# Shaping a nanobody against a Rieske domain protein

A tyrosine on one of the target's strands, met by both CDR1 and CDR3 of the starting nanobody, is the landmark of this binding site. The target is a Rieske domain-containing protein from Candidatus Marsarchaeota group 2, and the sequence shown may be a single domain of it. All structures and outcomes here are computed predictions, and real binding may differ.

Target sequence: MDGYVAVARRSEVKPGFIKPFRYKGKRYVLVEYGGTLYCFDGLCPHEEGPLEFGQMYDKYLYCSYHQAVFDVTSGKPLPGSPTENGLNSHPVSVRDGTVYVML

Starting nanobody: QVQLQESGGGLVQPGGSLRLSCAASGSTSGIFITGWYRQVPGKERELVATIFSGGATIFADSARGRFTISRGNAKNTVYLQMNNLKPEDTAVYYCWSIDRRNLNEPTWGQGTQVTVSS

Computed backbone of the complex, before any changes:
């Protein structure tokens, strides 16, 4: 798969947990909702807080630094979040128990 | 430990308003979600509104535009302001919260009855 990088085993990504990884010096996170995996840049877009130390609940990803909340299905912040900037997402593919991300 | 105490329920006429309060006590510094579910007898609890510690909010479609959710000055109390109430809003309303360290163990209040009837 051109452009895709193996980053985790599928079993390492569970609902309610944030799986961090690094690639070429940049931070990323993997999360799961409804059986679907999502990958984002690992820093909150406005405030650079590391998302790996946040919280995942249902479809919502919470950044603890400035308490922004994002809907992972769209990458968009919820109304009332301290930022209007969304998460930068990256395509995810799962194959033979391995998680691949286009980075 | 966190304990939640609801208040403000009661009987109102259609079109009326109520303000529910949820007071949190105990080890409240880890709470990052507080909200309200409601339950009609014989049905599952359904989400009404949620507020995150940073102010972000979620509303069920049935509540959007009619209800607001906010924190009190002391930040240990969350309010649900319910306006233009309808008979279908009749339910027991439960406050609930999630601590960032115990994501699988929500805390629930005991519930407060809201009845909308002419």
């Amino acid at each position: 798969m051109d452009g895709y990088v193996a980053v985790a085993r599928r079993s390492e990504v569970k609902p309610g947990f944030i799986k961090p990884f690094r690639y070429k010096g940049k931070r990323y996170v993997l999360v799961e909702y409804g059986g679907t995996l999502y990958c984002f840049d690992g820093l909150c877009p406005h405030e650079e807080g590391p998302l790996e130390f946040g919280q995942m609940y249902d479809k919502y990803l919470y950044c603890s630094y400035h308490q922004a909340v994002f809907d992972v299905t769209s990458g968009k912040p919820l109304p009332g979040s301290p930022t209007e900037n969304g998460l930068n997402s990256h395509p995810v593919s799962v194959r033979d128990g391995t998680v691949y991300v286009m980075l | 430990q966190v304990q939640l105490q609801e208040s403000g329920g009661g009987l109102v006429q259609p079109g009326g308003s109520l303000r529910l309060s949820c007071a949190a006590s105990g080890s409240t510094s880890g709470i990052f979600i507080t909200g309200w579910y409601r339950q009609v007898p014989g049905k599952e609890r359904e989400l009404v509104a949620t507020i995150f510690s940073g102010g972000a909010t979620i509303f069920a479609d049935s509540a959007r535009g009619r209800f607001t959710i906010s924190r009190g000055n002391a930040k240990n109390t969350v309010y649900l302001q319910m306006n233009n109430l309808k008979p279908e809003d009749t339910a027991v309303y439960y406050c609930w919260s999630i601590d960032r360290r115990n994501l699988n163990e929500p805390t629930w209040g005991q519930g407060t009855q809201v009845t909308v009837s002419s």

That tyrosine is target Y57, and binder I33, W96 and I98 rest against it. Binder F32 and R100 lie against target Q55, while CDR2 covers target Y60, Y62 and V69 on the strands and L78 and P79 in a loop. Each round edits the baseline, meaning the best design so far, and is compared with it.

## CDR2 and its CDR1 neighbours

Round 1 combines I33D in CDR1 with F52S/S53A in CDR2, and the result is a poorer predicted binder. In the baseline, I33 meets target Y57, F52 covers target Y60, V69 and L78, and S53 hydrogen-bonds to target Y62. The variant cannot be placed reliably on the target. Lost hydrophobic surface is a plausible cause, though no single edit can be blamed.

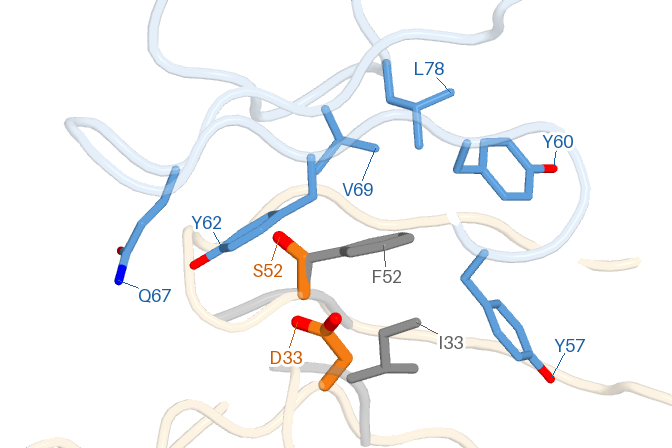
F52S and I33D laid onto the baseline pose, with old side chains gray, new ones orange, and target Y57, Y60, Y62, V69 and L78 blue. These views use one predicted model apiece and draw its polar contacts as dashes; the text counts only contacts that most of the models share.

With G54S in round 2, the modelled interface deteriorates. This CDR2 glycine only grazes target Q67 and G80, and the serine variant has no dependable pose. Glycine allows backbone angles that other residues disfavor, and the loop may rely on that freedom.

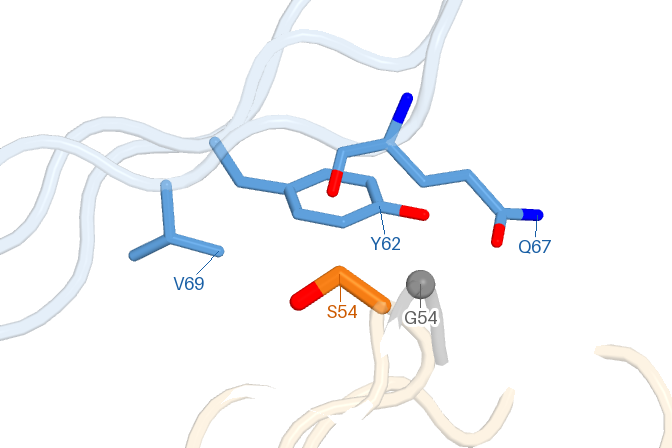
G54S beside target Y62, Q67 and V69.

Round 3 tries T57F in CDR2 and yields a better predicted binder, which becomes the baseline. The threonine holds target P79 through a hydrogen bond between backbones. Phenylalanine keeps that bond and lays its ring against target P79 and G80, while binder F32 gains contact with target Y57. Proline and glycine offer fairly flat surfaces, which probably suit an aromatic ring.

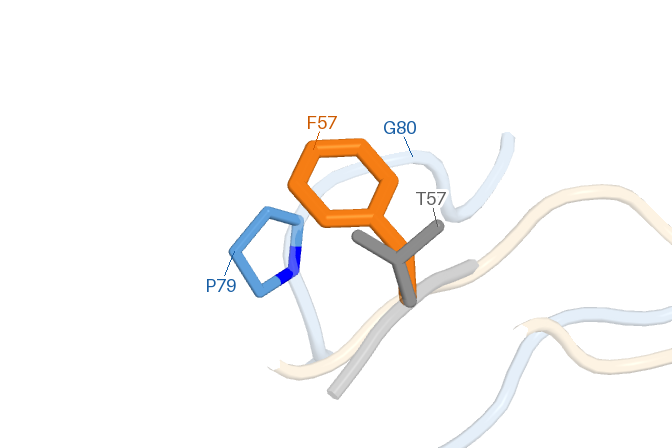
T57F with target P79 and G80.

F32V, in round 4, makes a poorer predicted binder. The CDR1 phenylalanine spans target Q55, Y57 and Y62, whereas the valine design finds no convincing placement. A short side chain that branches near the backbone may be unable to reach this surface.

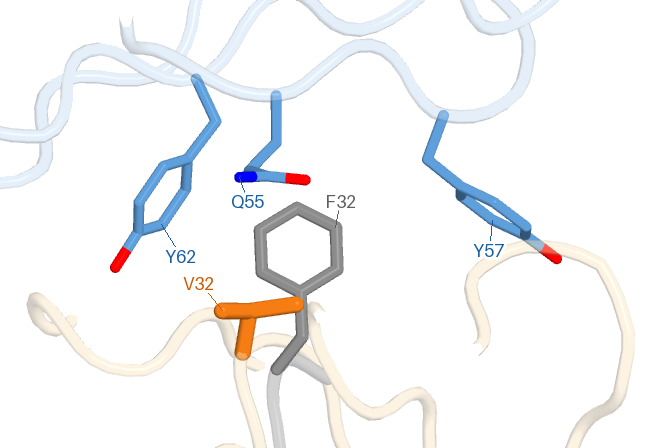
F32V near target Q55, Y57 and Y62.

Round 5 introduces G55L in CDR2, and the modelled interface deteriorates sharply. The glycine brushes target P79 and G80; with leucine, the position of the nanobody becomes uncertain. A residue with little contact can still matter, perhaps because it lets the loop turn close to the target.

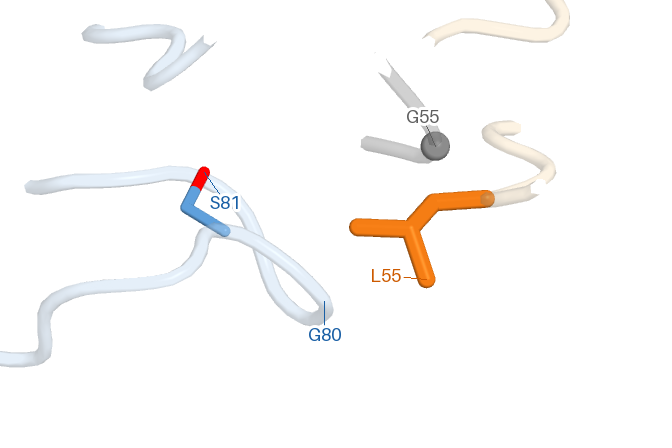
G55L next to target G80 and S81.

## Around target Q55, K59 and the strand tyrosines

In round 6, R100K in CDR3 leaves the modelled interface essentially unchanged, and the baseline keeps arginine. By now R100 only skims target Q55, and lysine does the same. Both are long and positively charged, and this light contact appears not to distinguish them.

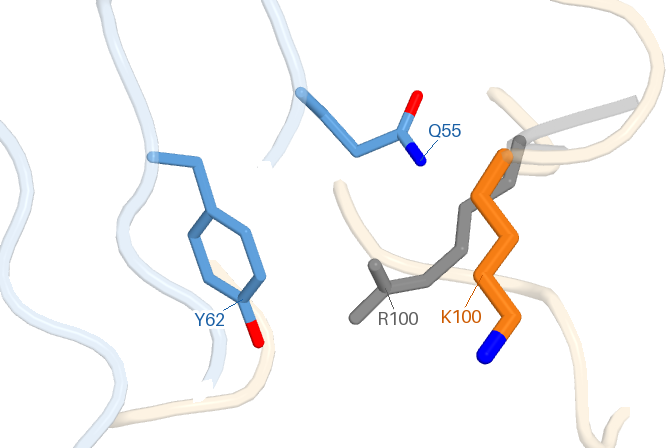
R100K with target Q55 and Y62.

Round 7 makes the CDR2 edit I58D. The modelled interface improves, and the edit is carried forward. Isoleucine lies against target Y60 and L78. Aspartate preserves both contacts and adds a salt bridge to target K59 and a hydrogen bond to target Y60. These polar partners seem to outweigh losses elsewhere: binder F32 leaves target Y57, and binder S53 gives up its hydrogen bond to target Y62.

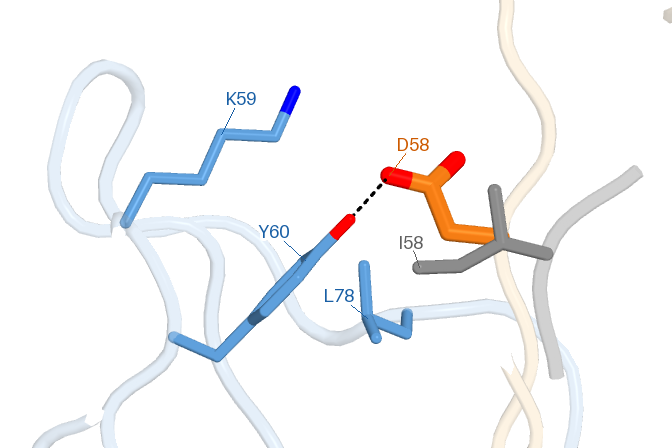
I58D among target K59, Y60 and L78.

F32V/F52V/D58V, spanning CDR1 and CDR2 in round 8, gives a much poorer predicted binder. Valines replace the ring on target Q55 and Y62, the ring on target Y60, V69 and L78, and the charge paired with target K59. No trustworthy pose remains. F32V was unfavorable alone, but the share of each edit here is unknown.

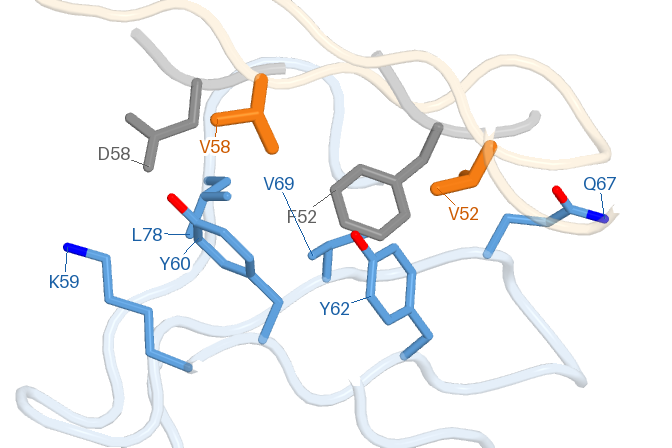
F52V and D58V with target K59, Y60, Y62, V69 and L78.

Round 9 tests F32A in CDR1, and the modelled interface deteriorates. Alanine scarcely reaches target Q55 and Y62, where phenylalanine sits snugly. Other contacts appear: binder Y37 hydrogen-bonds to target Y57, and binder F52 and S53 engage target Y62. They apparently fail to compensate, which suggests, as valine did, that position 32 needs reach.

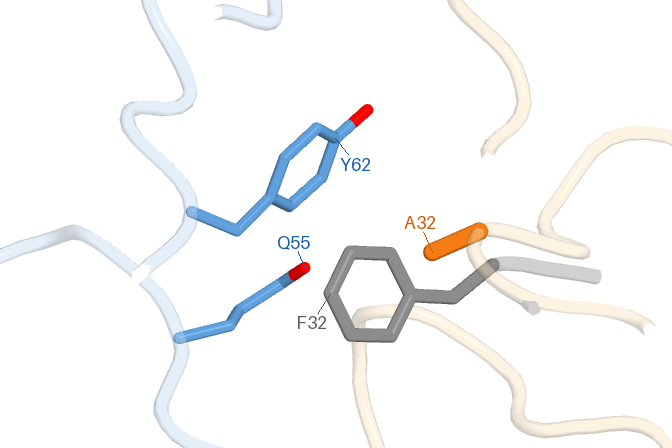
F32A facing target Q55 and Y62.

Round 10 edits every CDR with F32L/S53T/I98L, producing a better predicted binder and a new baseline. L32 retains the packing against target Q55 and Y62, so length without aromaticity seems sufficient there. T53, like serine, lightly touches target Y62 and Q67, and L98 takes over from isoleucine on target Y57. Binder L103 also settles against that tyrosine. A subtly closer fit is plausible, but the credit belongs to the combination.

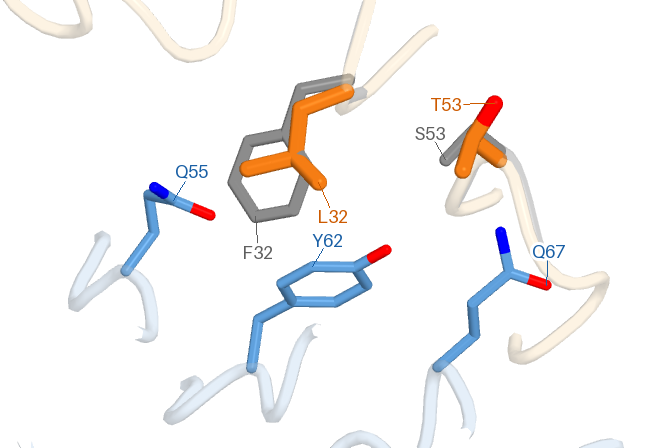
F32L and S53T beside target Q55, Y62 and Q67.

Under G55P/A56V/L98V in round 11, the modelled interface deteriorates severely. In the baseline, G55 skirts target P79 and G80, A56 nestles against target V69 and L78, and L98 meets target Y57. The variant has no reliable placement. Proline could distort CDR2, and the valines could crowd one contact and underfill the other, but these effects cannot be separated.

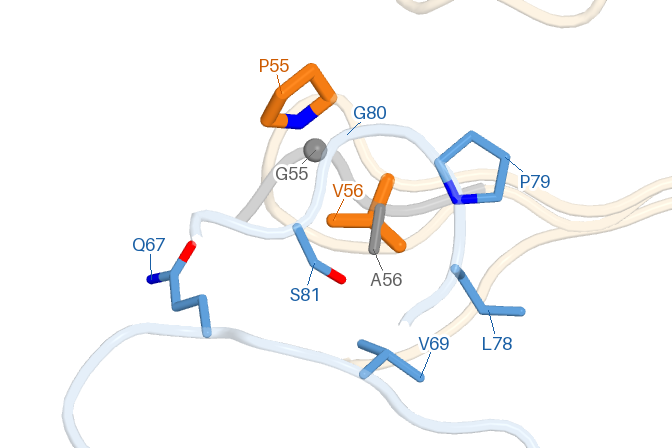
A56V and G55P with target V69, L78, P79 and G80.

Round 12 applies D58I, restoring the original CDR2 residue, and the design is a poorer predicted binder. Isoleucine still rests on target Y60 and L78, but the salt bridge to target K59 and the hydrogen bond to target Y60 disappear. This mirrors round 7 and strengthens the inference that aspartate's advantage lies in those polar bonds.

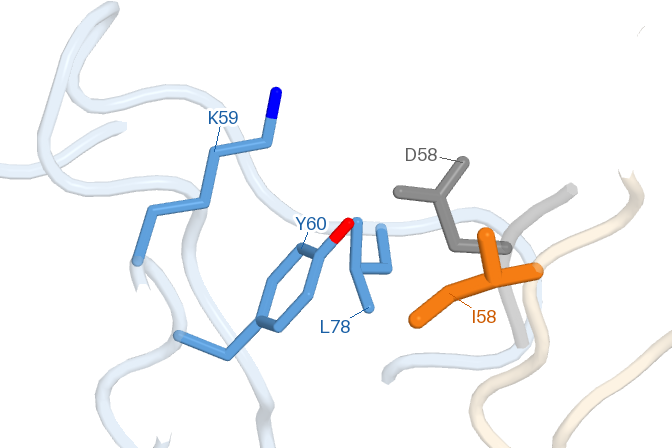
D58I alongside target K59, Y60 and L78.

## Target Y57 and the CDR2 turn

Round 13 places P106K in CDR3. The modelled interface improves, and lysine joins the baseline. Proline has no consistent contact with the target, whereas lysine hydrogen-bonds to target Y57, although binder W96 loses its packing on that ring. The long, flexible side chain probably helps by bringing a donor within reach of the tyrosine, and removing proline may also relax the loop.

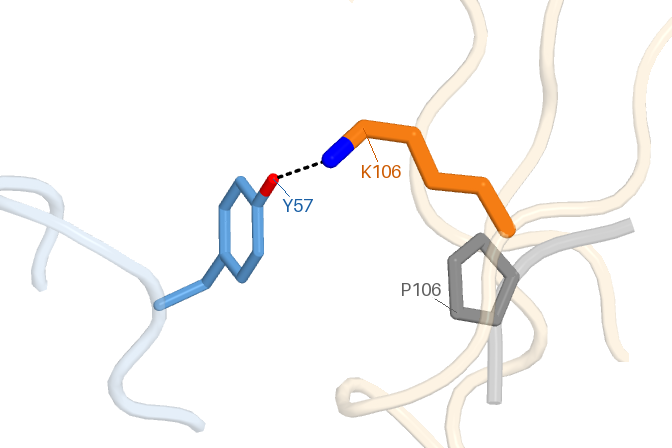
P106K with target Y57.

A poorer predicted binder comes from G54P in round 14. Proline presses against target Q67, which the CDR2 glycine hardly touches, but binder F52 loses contact with target Y62. Since serine also fared worse here, the backbone freedom of glycine may be worth more than an added contact.

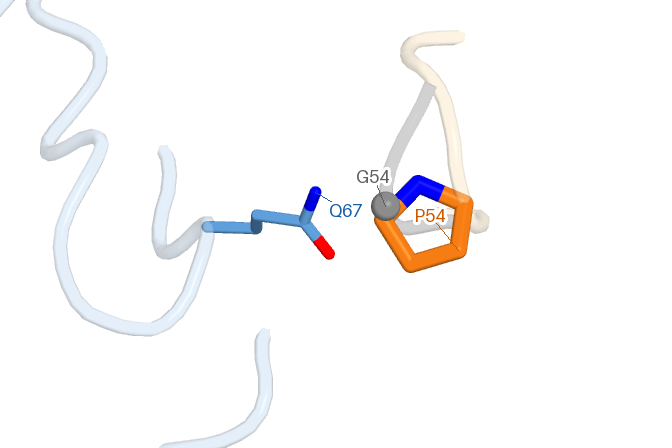
G54P beside target Q67.

Round 15 tries F52D in CDR2, and the modelled interface deteriorates greatly. The baseline phenylalanine lies across target Y60, Y62, V69 and L78, and the aspartate variant cannot be positioned with confidence. Compare binder position 58, where aspartate has a lysine to pair with. At 52 it would face aromatic and aliphatic surface, where burying a charge is likely to be costly.

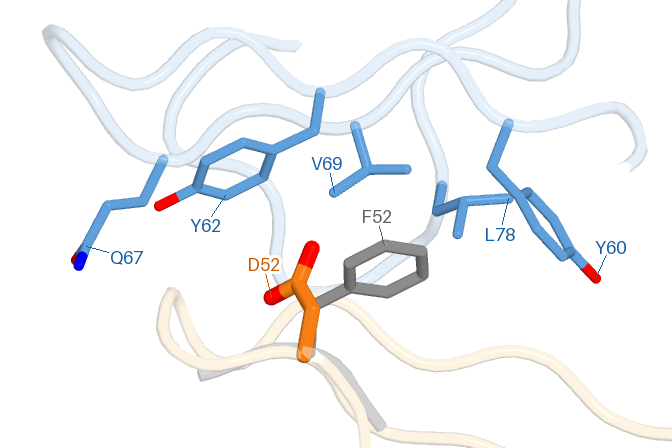
F52D laid onto the baseline pose, with target Y60, Y62, Q67, V69 and L78.

I33Y, a CDR1 edit in round 16, makes a far poorer predicted binder. Tyrosine contacts target Y57 as isoleucine does, but binder L103 comes away from that residue and binder F52 from target Y62. The larger ring may disturb the neighbouring fit, though the contacts only partly explain so large a change.

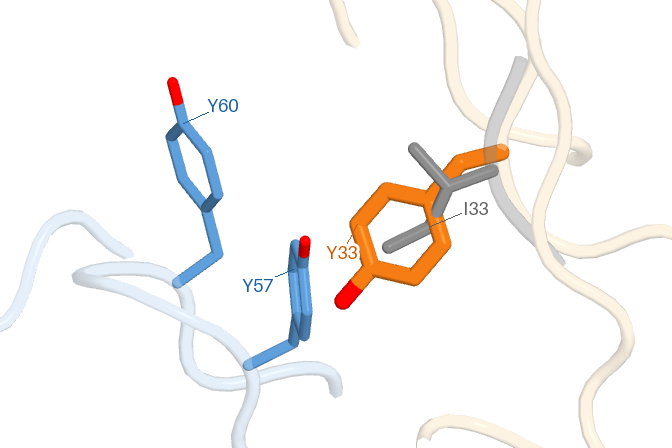
I33Y near target Y57 and Y60.

In round 17, G55S causes the modelled interface to deteriorate steeply. The light touch of this CDR2 glycine on target P79 and G80 gives way to an uncertain pose. Small, polar serine shares the fate of bulky leucine, suggesting that the turn needs glycine's backbone geometry or has no room for a side chain.

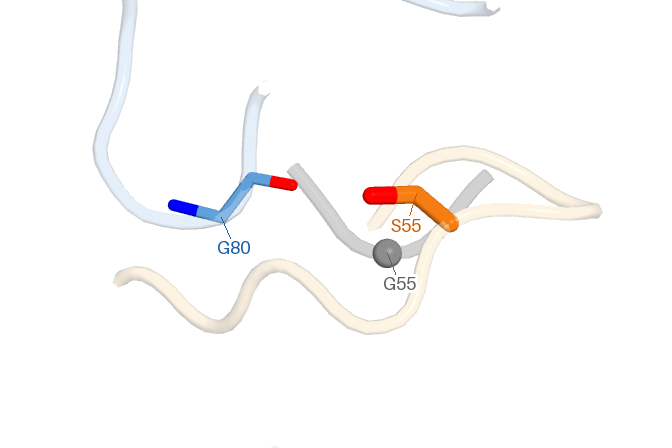
G55S laid onto the baseline pose, next to target G80.

## The whole interface

The best design is the baseline from round 13, carrying F32L/S53T/T57F/I58D/I98L/P106K. It is a far better predicted binder than the starting nanobody, and its interface is modelled with confidence.

Final nanobody: QVQLQESGGGLVQPGGSLRLSCAASGSTSGILITGWYRQVPGKERELVATIFTGGAFDFADSARGRFTISRGNAKNTVYLQMNNLKPEDTAVYYCWSLDRRNLNEKTWGQGTQVTVSS

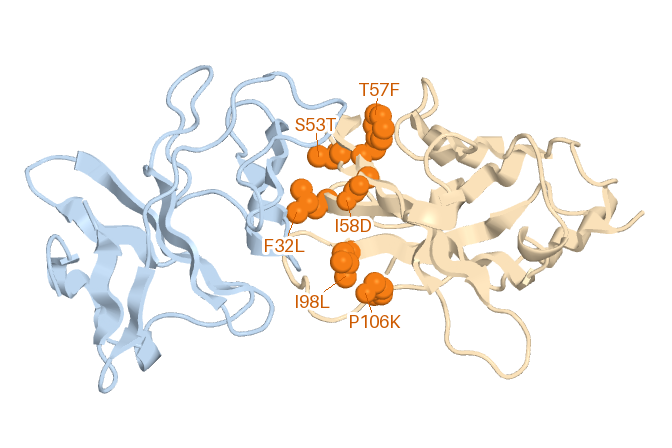
The final complex, with the target pale blue, the binder pale orange and side chains that differ from the start as orange spheres.

The predictions favor a CDR2 that covers the target's hydrophobic patch, with F52 across target Y60, Y62, V69 and L78 and a small A56 alongside. They also favor an aromatic ring at binder position 57, against target P79 and G80, and aspartate at 58, paired with target K59 and Y60.

Target Y57 is best served in these models by aliphatic packing from binder I33, L98 and L103, plus a hydrogen bond from binder K106. Binder position 32 calls for a hydrophobic side chain long enough to reach target Q55 and Y62, such as leucine or phenylalanine, while position 100 accepts arginine or lysine.

On the binder, the predictions argue against short side chains at 32, tyrosine at 33, a negative charge in place of the ring at 52, and giving up the acid at 58. They also favor leaving G54 and G55 intact, however little those glycines touch the target.